Designing an antibody Fv against a Cyanobacteriota low-complexity protein

The target is a low-complexity protein from Cyanobacteriota: MTFPSHAALTKAELLDRYAKGDRNFEQSHLQDTDMQGVSLHGIDLSESILTHINFSGSDLRGADLGWADLSRANLEKVDFRGAILTRADLSYANLRGANLLKADLSLAKLDHTKLSGTIMPDGSVNQ

The starting Fv, numbered sequentially along each chain: VH: QVQLVQSGAEVKKPGSSVKVSCKASGGSFSSYPIHWVRQAPGQGLEYLGYIYPYFGATNYNEKFKGRVTITADKSTSTAYMELSSLRSEDTAVYYCARDVNEPGQPRSQYWGQGTMVTVSS VL: DVVMTQSPLSLPVTLGQPASISCRSSQSLQLSITNNALYWFQQRPGQSPRRLIYKAYRRFSGVPDRFSGSGSGTDFTLKISRVEAEDVGVYYCMQELKFPFTFGQGTKLEIK

Backbone model:
């Protein structure tokens, strides 16, 4: 099986386009990228390949990450309030301290996901 | 490689229960939700519920009001759907289905062959 | 529950001609600019259903490019640009916005 044919995207290109108001980055290839501490609220990264991405401490409120491959990503302390994570692959991802309040995790893959201290979609804190 | 094999057809009396099994092979059983959907003869599809085998967490269609129970046995890679207090309108083919998203099988869905459950006196 | 309404329910088509199936939802299925929680399924005679389209317009792997989806919000369309004999079957839309996930009534595609 081949992945979608979208061109690889650099952090600098993404941030420049985002600053100019672009929000559609579906099917992007950003695996292994250091995206620590960025503000990308409302971004559409649905269906993207984000394996091993470092989003720690980033603002992803209302982001669309549906169907994305976030396996083994560092998502520590990410703000995911209201984010769409439906059918995302979060296996082996680090979500410690992330805020998922009102996020949609329907049908997401969560095996071996690290959830200690995570605020869950219903507002409870996972211990 | 992923395959879902369901238990055989059943004929049941009104008021009884049925338990349909769905054995998964290929891929990690616990990593993906298992869905249950039914189809009455000549009719459309109706969603019953699903289970996350990793957590054992379920979500049920409220229409069935506690008549449906979905379980999973990770040691045998088998999911079960039990429907109690059977009525003639429960006559249907019952399907299990499973999503898989692996490098060799991205965004794939596999369905069991279906289990015909006939409710008659 | 979100009600899904398909039209037509029966669709006889000449081989090689286009086909179009409508689906309307009782609520908006739009999650984001590009993401509507709308699927299309195909069920060939005697077979289990299979998925054709997700996000209203995106084809699943192995689905021929003659199948296309469009629409957003509450109104959606599945098109087959040139119907082939293997396309005979029943087509369903399904919403995945709110559990229980619900299907349209189905559209039976037949070759005339």
């Amino acid at each position: 099986m081949t992945f979608p044919s979208h061109a690889a995207l650099t952090k600098a290109e993404l941030l420049d386009r985002y600053a100019k108001g672009d929000r559609n980055f579906e099917q992007s290839h950003l695996q292994d990228t250091d995206m620590q501490g960025v503000s990308l609220h409302g971004i559409d990264l649905s269906e993207s390949i984000l394996t091993h991405i470092n989003f720690s401490g980033s603002d992803l409120r209302g982001a669309d990450l549906g169907w994305a491959d976030l396996s083994r990503a560092n998502l520590e302390k990410v703000d995911f309030r209201g984010a769409i994570l439906t059918r995302a692959d979060l296996s082996y991802a680090n979500l410690r301290g992330a805020n998922l309040l009102k996020a949609d995790l329907s049908l997401a893959k969560l095996d071996h996901t690290k959830l200690s201290g995570t605020i869950m979609p219903d507002g409870s804190v996972n211990q | 490689q992923v395959q879902l094999v369901q238990s055989g057809a059943e004929v049941k009396k009104p008021g009884s229960s049925v338990k349909v099994s769905c054995k998964a092979s290929g891929g990690s059983f616990s990593s993906y939700p298992i869905h249950w959907v039914r189809q009455a003869p000549g009719q459309g599809l109706e969603y019953l519920g699903y289970i996350y085998p990793y957590f054992g967490a379920t979500n049920y269609n409220e229409k069935f009001k506690g008549r449906v129970t979905i379980t999973a046995d990770k040691s045998t890679s088998t999911a079960y759907m039990e429907l109690s207090s059977l009525r003639s309108e429960d006559t249907a083919v019952y399907y299990c289905a499973r999503d898989v998203n692996e490098p060799g099988q991205p965004r794939s869905q596999y369905w069991g062959q279906g289990t015909m459950v006939t409710v008659s006196s | 529950d979100v009600v899904m309404t398909q039209s037509p329910l029966s669709l006889p088509v000449t081989l090689g001609q286009p086909a179009s199936i409508s689906c309307r939802s009782s609520q908006s299925l739009q999650l984001s600019i590009t993401n509507n929680a709308l699927y299309w399924f195909q069920q060939r005679p005697g077979q289990s259903p299979r998925r054709l389209i997700y996000k209203a317009y995106r084809r699943f792997s192995g689905v021929p490019d003659r199948f296309s989806g469009s629409g957003s919000g509450t109104d959606f369309t599945l098109k087959i640009s040139r119907v082939e004999a293997e396309d005979v079957g029943v087509y369903y839309c399904m919403q995945e916005l709110k559990f229980p996930f619900t299907f349209g009534q189905g559209t039976k595609l037949e070759i005339k």

All structures and binding effects here are model predictions, and experiments might show something different.

1. What does heavy N101R do in CDR-H3? The mutant ranks worse than the starting design, which remains the running best. A small neutral amide gives way to a long, positive side chain, but neither design has a reliable placement on the target, so contacts cannot explain the result.

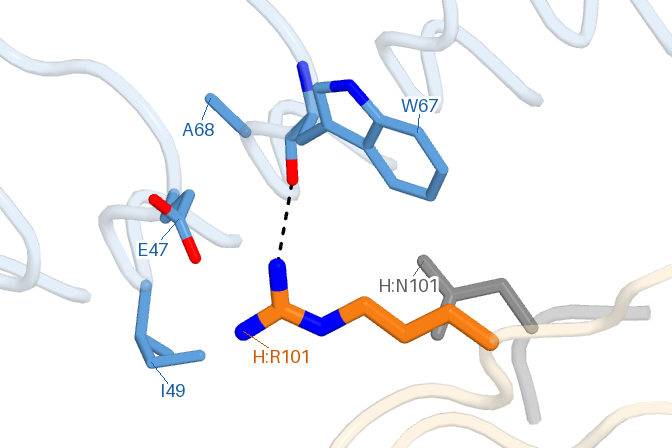
Heavy N101R, with the old side chain in gray, the new one in orange, and target E47, I49, W67 and A68 in blue. In every panel, a dashed line is a polar contact in that particular model; some don't hold up in repeat predictions, and the text doesn't count them.

2. How does an acid fare in CDR-H1, with heavy Y32D? Predicted affinity is far higher, and this mutant becomes the running best. Where the tyrosine version has no settled pose, the aspartate lies against target K109 and forms a salt bridge with it. That charge pair plausibly helps fix the antibody in one orientation.

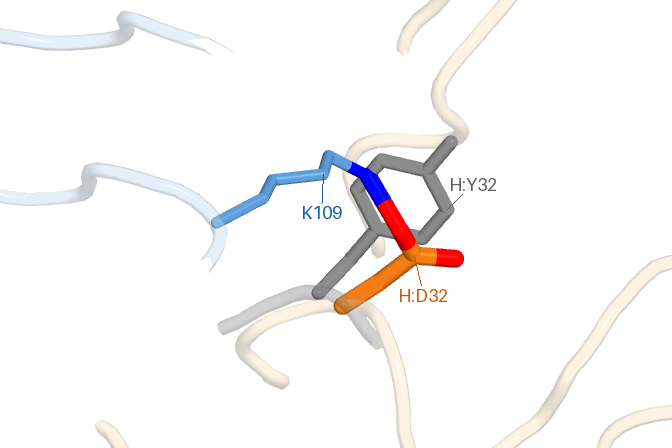
Heavy Y32D with target K109.

3. Can threonine stand in for lysine in CDR-L2, as in light K55T? It ranks far worse and is dropped. The lysine forms salt bridges with target E26 and E47, hydrogen-bonds to S46, and rests against E47 and W67. With threonine the pose becomes uncertain, probably because a short, neutral side chain cannot bridge the two acids.

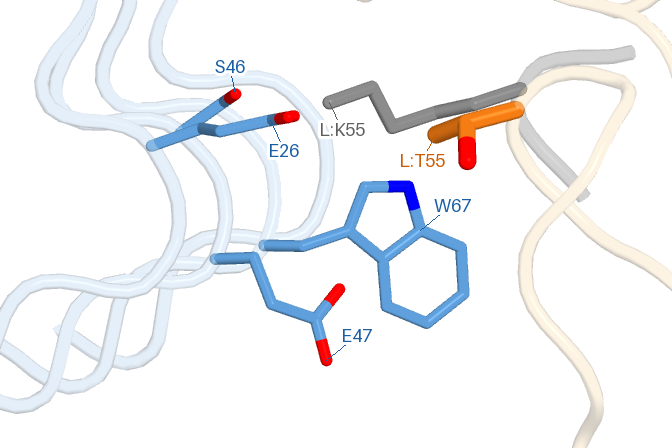
Light K55T with target E26, S46, E47 and W67.

4. What about light F101R in CDR-L3? This substitution is expected to hurt greatly, so the phenylalanine stays. Its ring makes a hydrophobic contact with target L107, whereas the mutant has no dependable pose. A charged guanidinium group is likely a poor partner for that leucine.

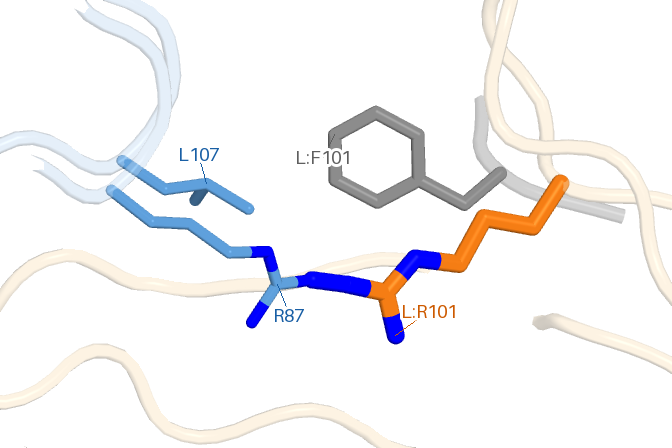
Light F101R with target R87 and L107.

5. What happens with a smaller ring in the framework beside CDR-L2, light Y54H? Predicted affinity is far lower, and the running best stands. The tyrosine hydrogen-bonds to target E47 and lies against both E47 and W67, while the histidine mutant cannot be placed reliably. Histidine may be too short to serve both partners.

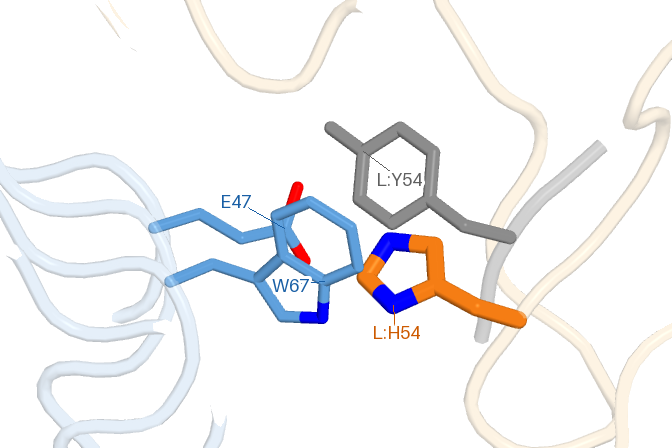
Light Y54H with target E47 and W67.

6. Does a hydrophobic side chain suit CDR-L2, as in light K55L? The mutant ranks far worse and is set aside. Leucine could in principle mimic the lysine's packing against target W67, but it offers nothing polar to E26, E47 or S46, and no clear pose emerges. Together with the threonine result, this suggests that the charged tip matters.

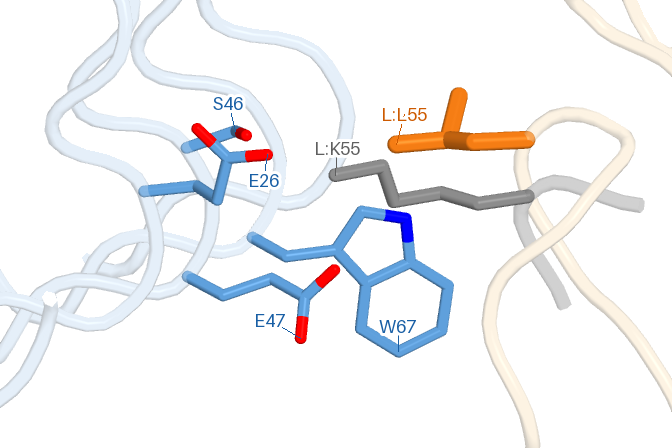
Light K55L with target E26, S46, E47 and W67.

7. What comes of two CDR-L1 substitutions at once, light T34H + Y39I? The pair ranks far better and joins the running best. Histidine keeps the threonine's hydrogen bond to target D44 and its packing against E26, but loses the hydrogen bond to E26. Isoleucine still meets target W67, without the tyrosine's hydrogen bond to R87. Heavy P33 and heavy Y52 also lose contacts with target L107. These losses do not explain the gain, and this mutant alone cannot divide the credit.

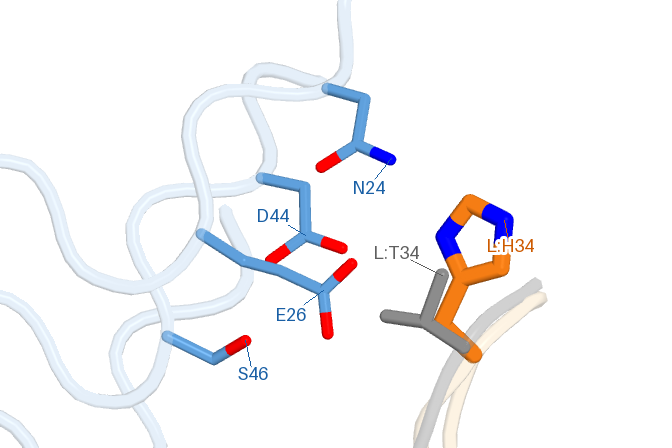
Light T34H with target N24, E26, D44 and S46.

8. Is there room for an aromatic ring in CDR-L1, with light L31Y? Predicted affinity is much lower, so the leucine is kept. It makes a nonpolar contact with target I84, and with tyrosine the placement becomes doubtful. The larger ring and its polar hydroxyl may not fit a spot that suits a compact aliphatic group.

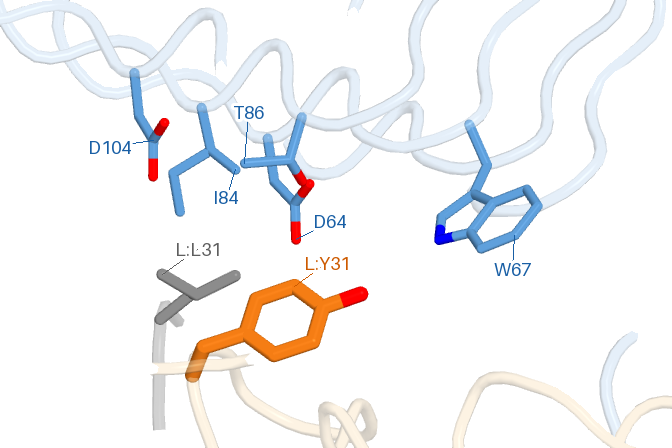
Light L31Y with target D64, W67, I84, T86 and D104.

9. How does light Y57W, one aromatic for another in CDR-L2, compare? It ranks far worse and is not carried forward. The tyrosine hydrogen-bonds to target E26, which tryptophan only grazes. Heavy Y52 gains a hydrogen bond to the target L107 backbone and heavy R107 a salt bridge with target E47, but these apparently cannot make up for a well-placed hydroxyl.

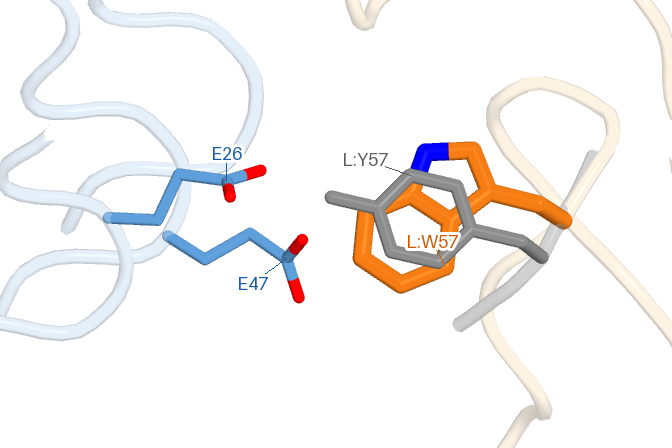
Light Y57W with target E26 and E47.

10. What follows when light R58N puts an amide in CDR-L2? The change is expected to hurt considerably, and the arginine remains. Arginine forms salt bridges with target E26 and E47, hydrogen-bonds to Q27, and lies along Q27 and E47. Asparagine manages only a hydrogen bond to E47. Lost charge and reach probably outweigh the contacts that heavy P33 and heavy Y52 regain with target L107.

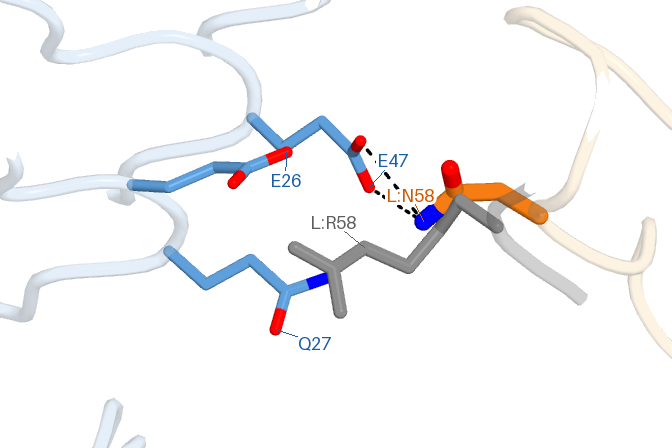
Light R58N with target E26, Q27 and E47.

11. What if light I39Y restores the original tyrosine while light H34 stays? This mutant ranks worse, so the isoleucine contributes in its own right and is retained. Both side chains contact target W67. Tyrosine also recovers its hydrogen bond to target R87, as does heavy Y52 to the target L107 backbone. Isoleucine may simply fit better beside the tryptophan, since extra hydrogen bonds do not raise predicted affinity here.

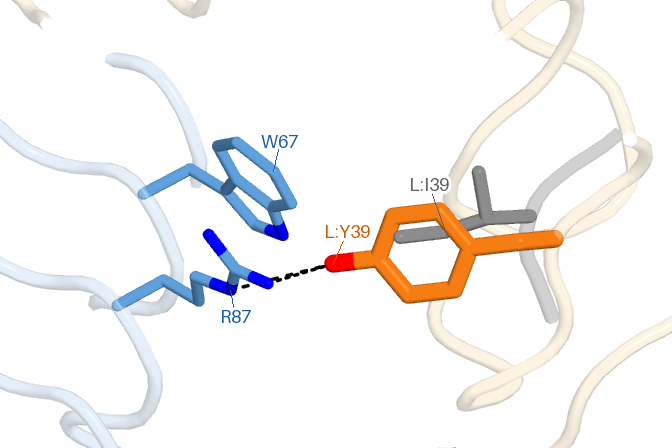
Light I39Y with target W67 and R87.

12. Does removing a hydroxyl in CDR-H2, with heavy Y54F, make a difference? Predicted affinity is about the same, and the running best is unchanged. Tyrosine rests against target H112, while phenylalanine just brushes D111, and light H34 picks up a contact with target N24. The hydroxyl seems to contribute little in this design.

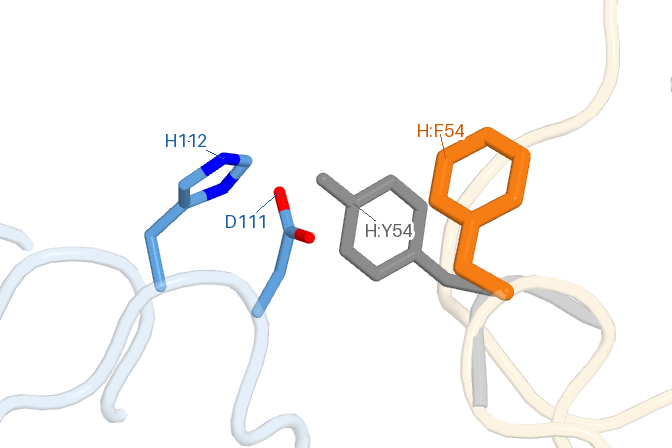
Heavy Y54F with target D111 and H112.

13. How does a small polar residue do in CDR-L2, with light R58S? It ranks worse and is dropped. Like asparagine, serine replaces the arginine's network with a hydrogen bond to target E47, again suggesting that a long, positive side chain is preferred. Light H34 gains packing against target N24, and light K55 against target S46, though whether this accounts for the milder penalty is unclear.

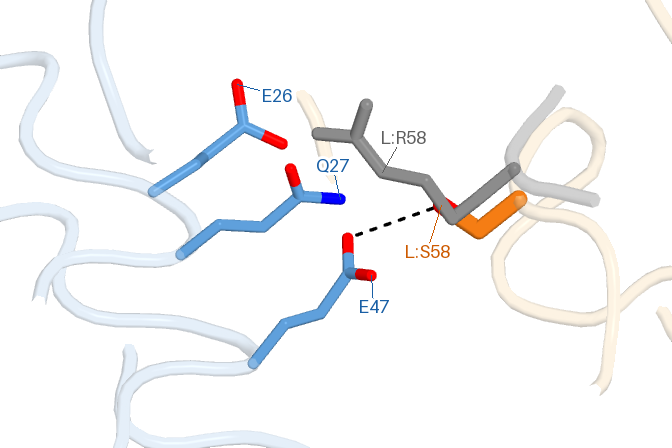
Light R58S with target E26, Q27 and E47.

14. And the same exchange in CDR-H3, heavy R107S? Predicted affinity is lower, so this arginine stays too. It lies against target W67 and hydrogen-bonds to that residue's backbone, whereas serine scarcely reaches target W67 or R87. Heavy D99 and heavy N101 gain contacts with target K109, seemingly too little to replace the hold on the tryptophan.

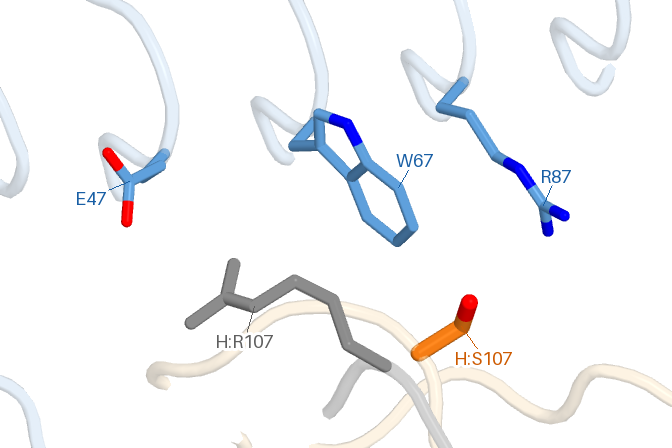
Heavy R107S with target E47, W67 and R87.

15. What does a larger ring do in the framework, with light Y54W? The mutant ranks far worse and is discarded. No trustworthy pose remains to replace the tyrosine's contacts with target E47 and W67. Since histidine also fares badly, being aromatic is not enough, and the indole may be too broad or hold its hydrogen-bond donor out of position.

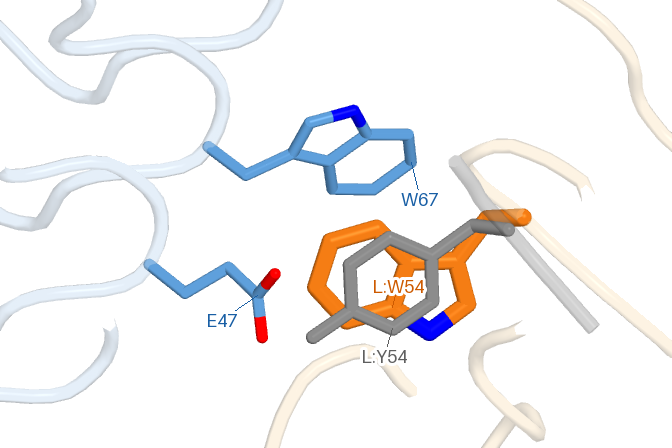
Light Y54W with target E47 and W67.

16. What is the effect of replacing a CDR-H1 proline, with heavy P33Y? It is expected to help greatly, giving a new running best. Proline hardly meets target L107, while tyrosine packs against L107 and A108 and hydrogen-bonds to the A108 backbone. Heavy Y52 trades its own bond to that backbone for bonds to the backbones of target L110 and D111, and gains contact with K109. The benefit plausibly comes from both filling space and resettling this neighbor.

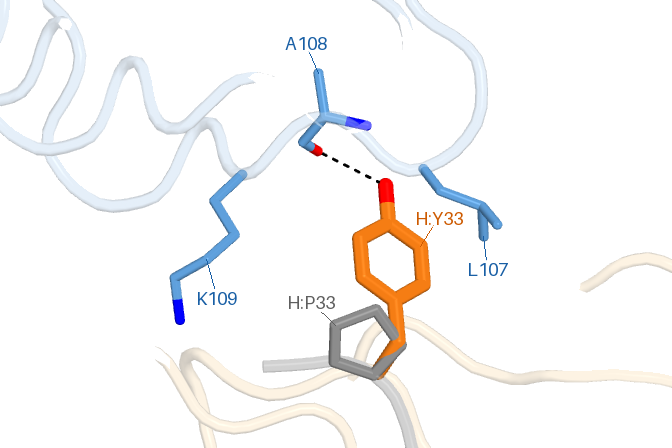
Heavy P33Y with target L107, A108 and K109.

17. Can a positive charge take the framework tyrosine's place, as in light Y54R? The mutant ranks about the same, and the running best keeps its tyrosine. Arginine forms a salt bridge with target E47 in place of the hydrogen bond and still lies against W67, while heavy Y52 loses its packing against target K109. This position apparently needs a side chain that reaches both the acid and the tryptophan, with or without a ring.

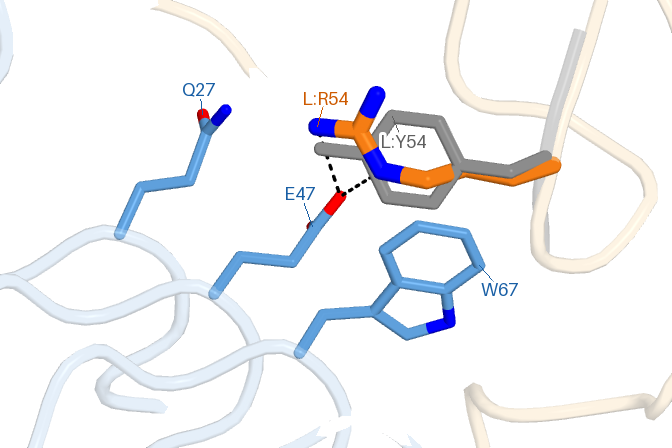
Light Y54R with target Q27, E47 and W67.

The best design overall carries heavy Y32D + P33Y and light T34H + Y39I. It ranks far better than the start, and its interface is predicted with confidence.

Its sequence is: VH: QVQLVQSGAEVKKPGSSVKVSCKASGGSFSSDYIHWVRQAPGQGLEYLGYIYPYFGATNYNEKFKGRVTITADKSTSTAYMELSSLRSEDTAVYYCARDVNEPGQPRSQYWGQGTMVTVSS VL: DVVMTQSPLSLPVTLGQPASISCRSSQSLQLSIHNNALIWFQQRPGQSPRRLIYKAYRRFSGVPDRFSGSGSGTDFTLKISRVEAEDVGVYYCMQELKFPFTFGQGTKLEIK

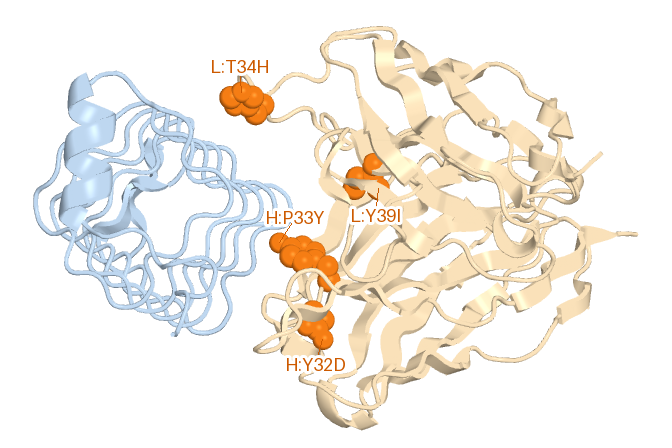
The whole final complex, with the target in pale blue, the binder in pale orange, and the side chains that differ from the start as orange spheres.

So what does this target want from a binder? At the acidic patch of target E26 and E47, the predictions favor long, positive side chains at light 55 and 58, supported by a hydrogen-bonding tyrosine at light 57. Around target W67, they favor isoleucine over tyrosine at light 39, arginine at heavy 107, and either tyrosine or arginine at light 54.

Along target L107 to D111, they favor aspartate at heavy 32 to pair with target K109, and tyrosine at heavy 33 to combine packing with a backbone hydrogen bond. Nonpolar partners suit the target's hydrophobic spots, with light F101 against target L107 and light L31 against target I84. Heavy 54 accepts tyrosine or phenylalanine, and light H34 fits beside target E26 and D44, though its separate contribution is uncertain.

The predictions argue against shortening or neutralizing the positive side chains that face the acids, putting a charge at light 101, and using bulkier rings at light 31, 54 or 57 or histidine at light 54. They also caution against judging a substitution by added hydrogen bonds alone, since matching charge, reach and shape appears to matter more.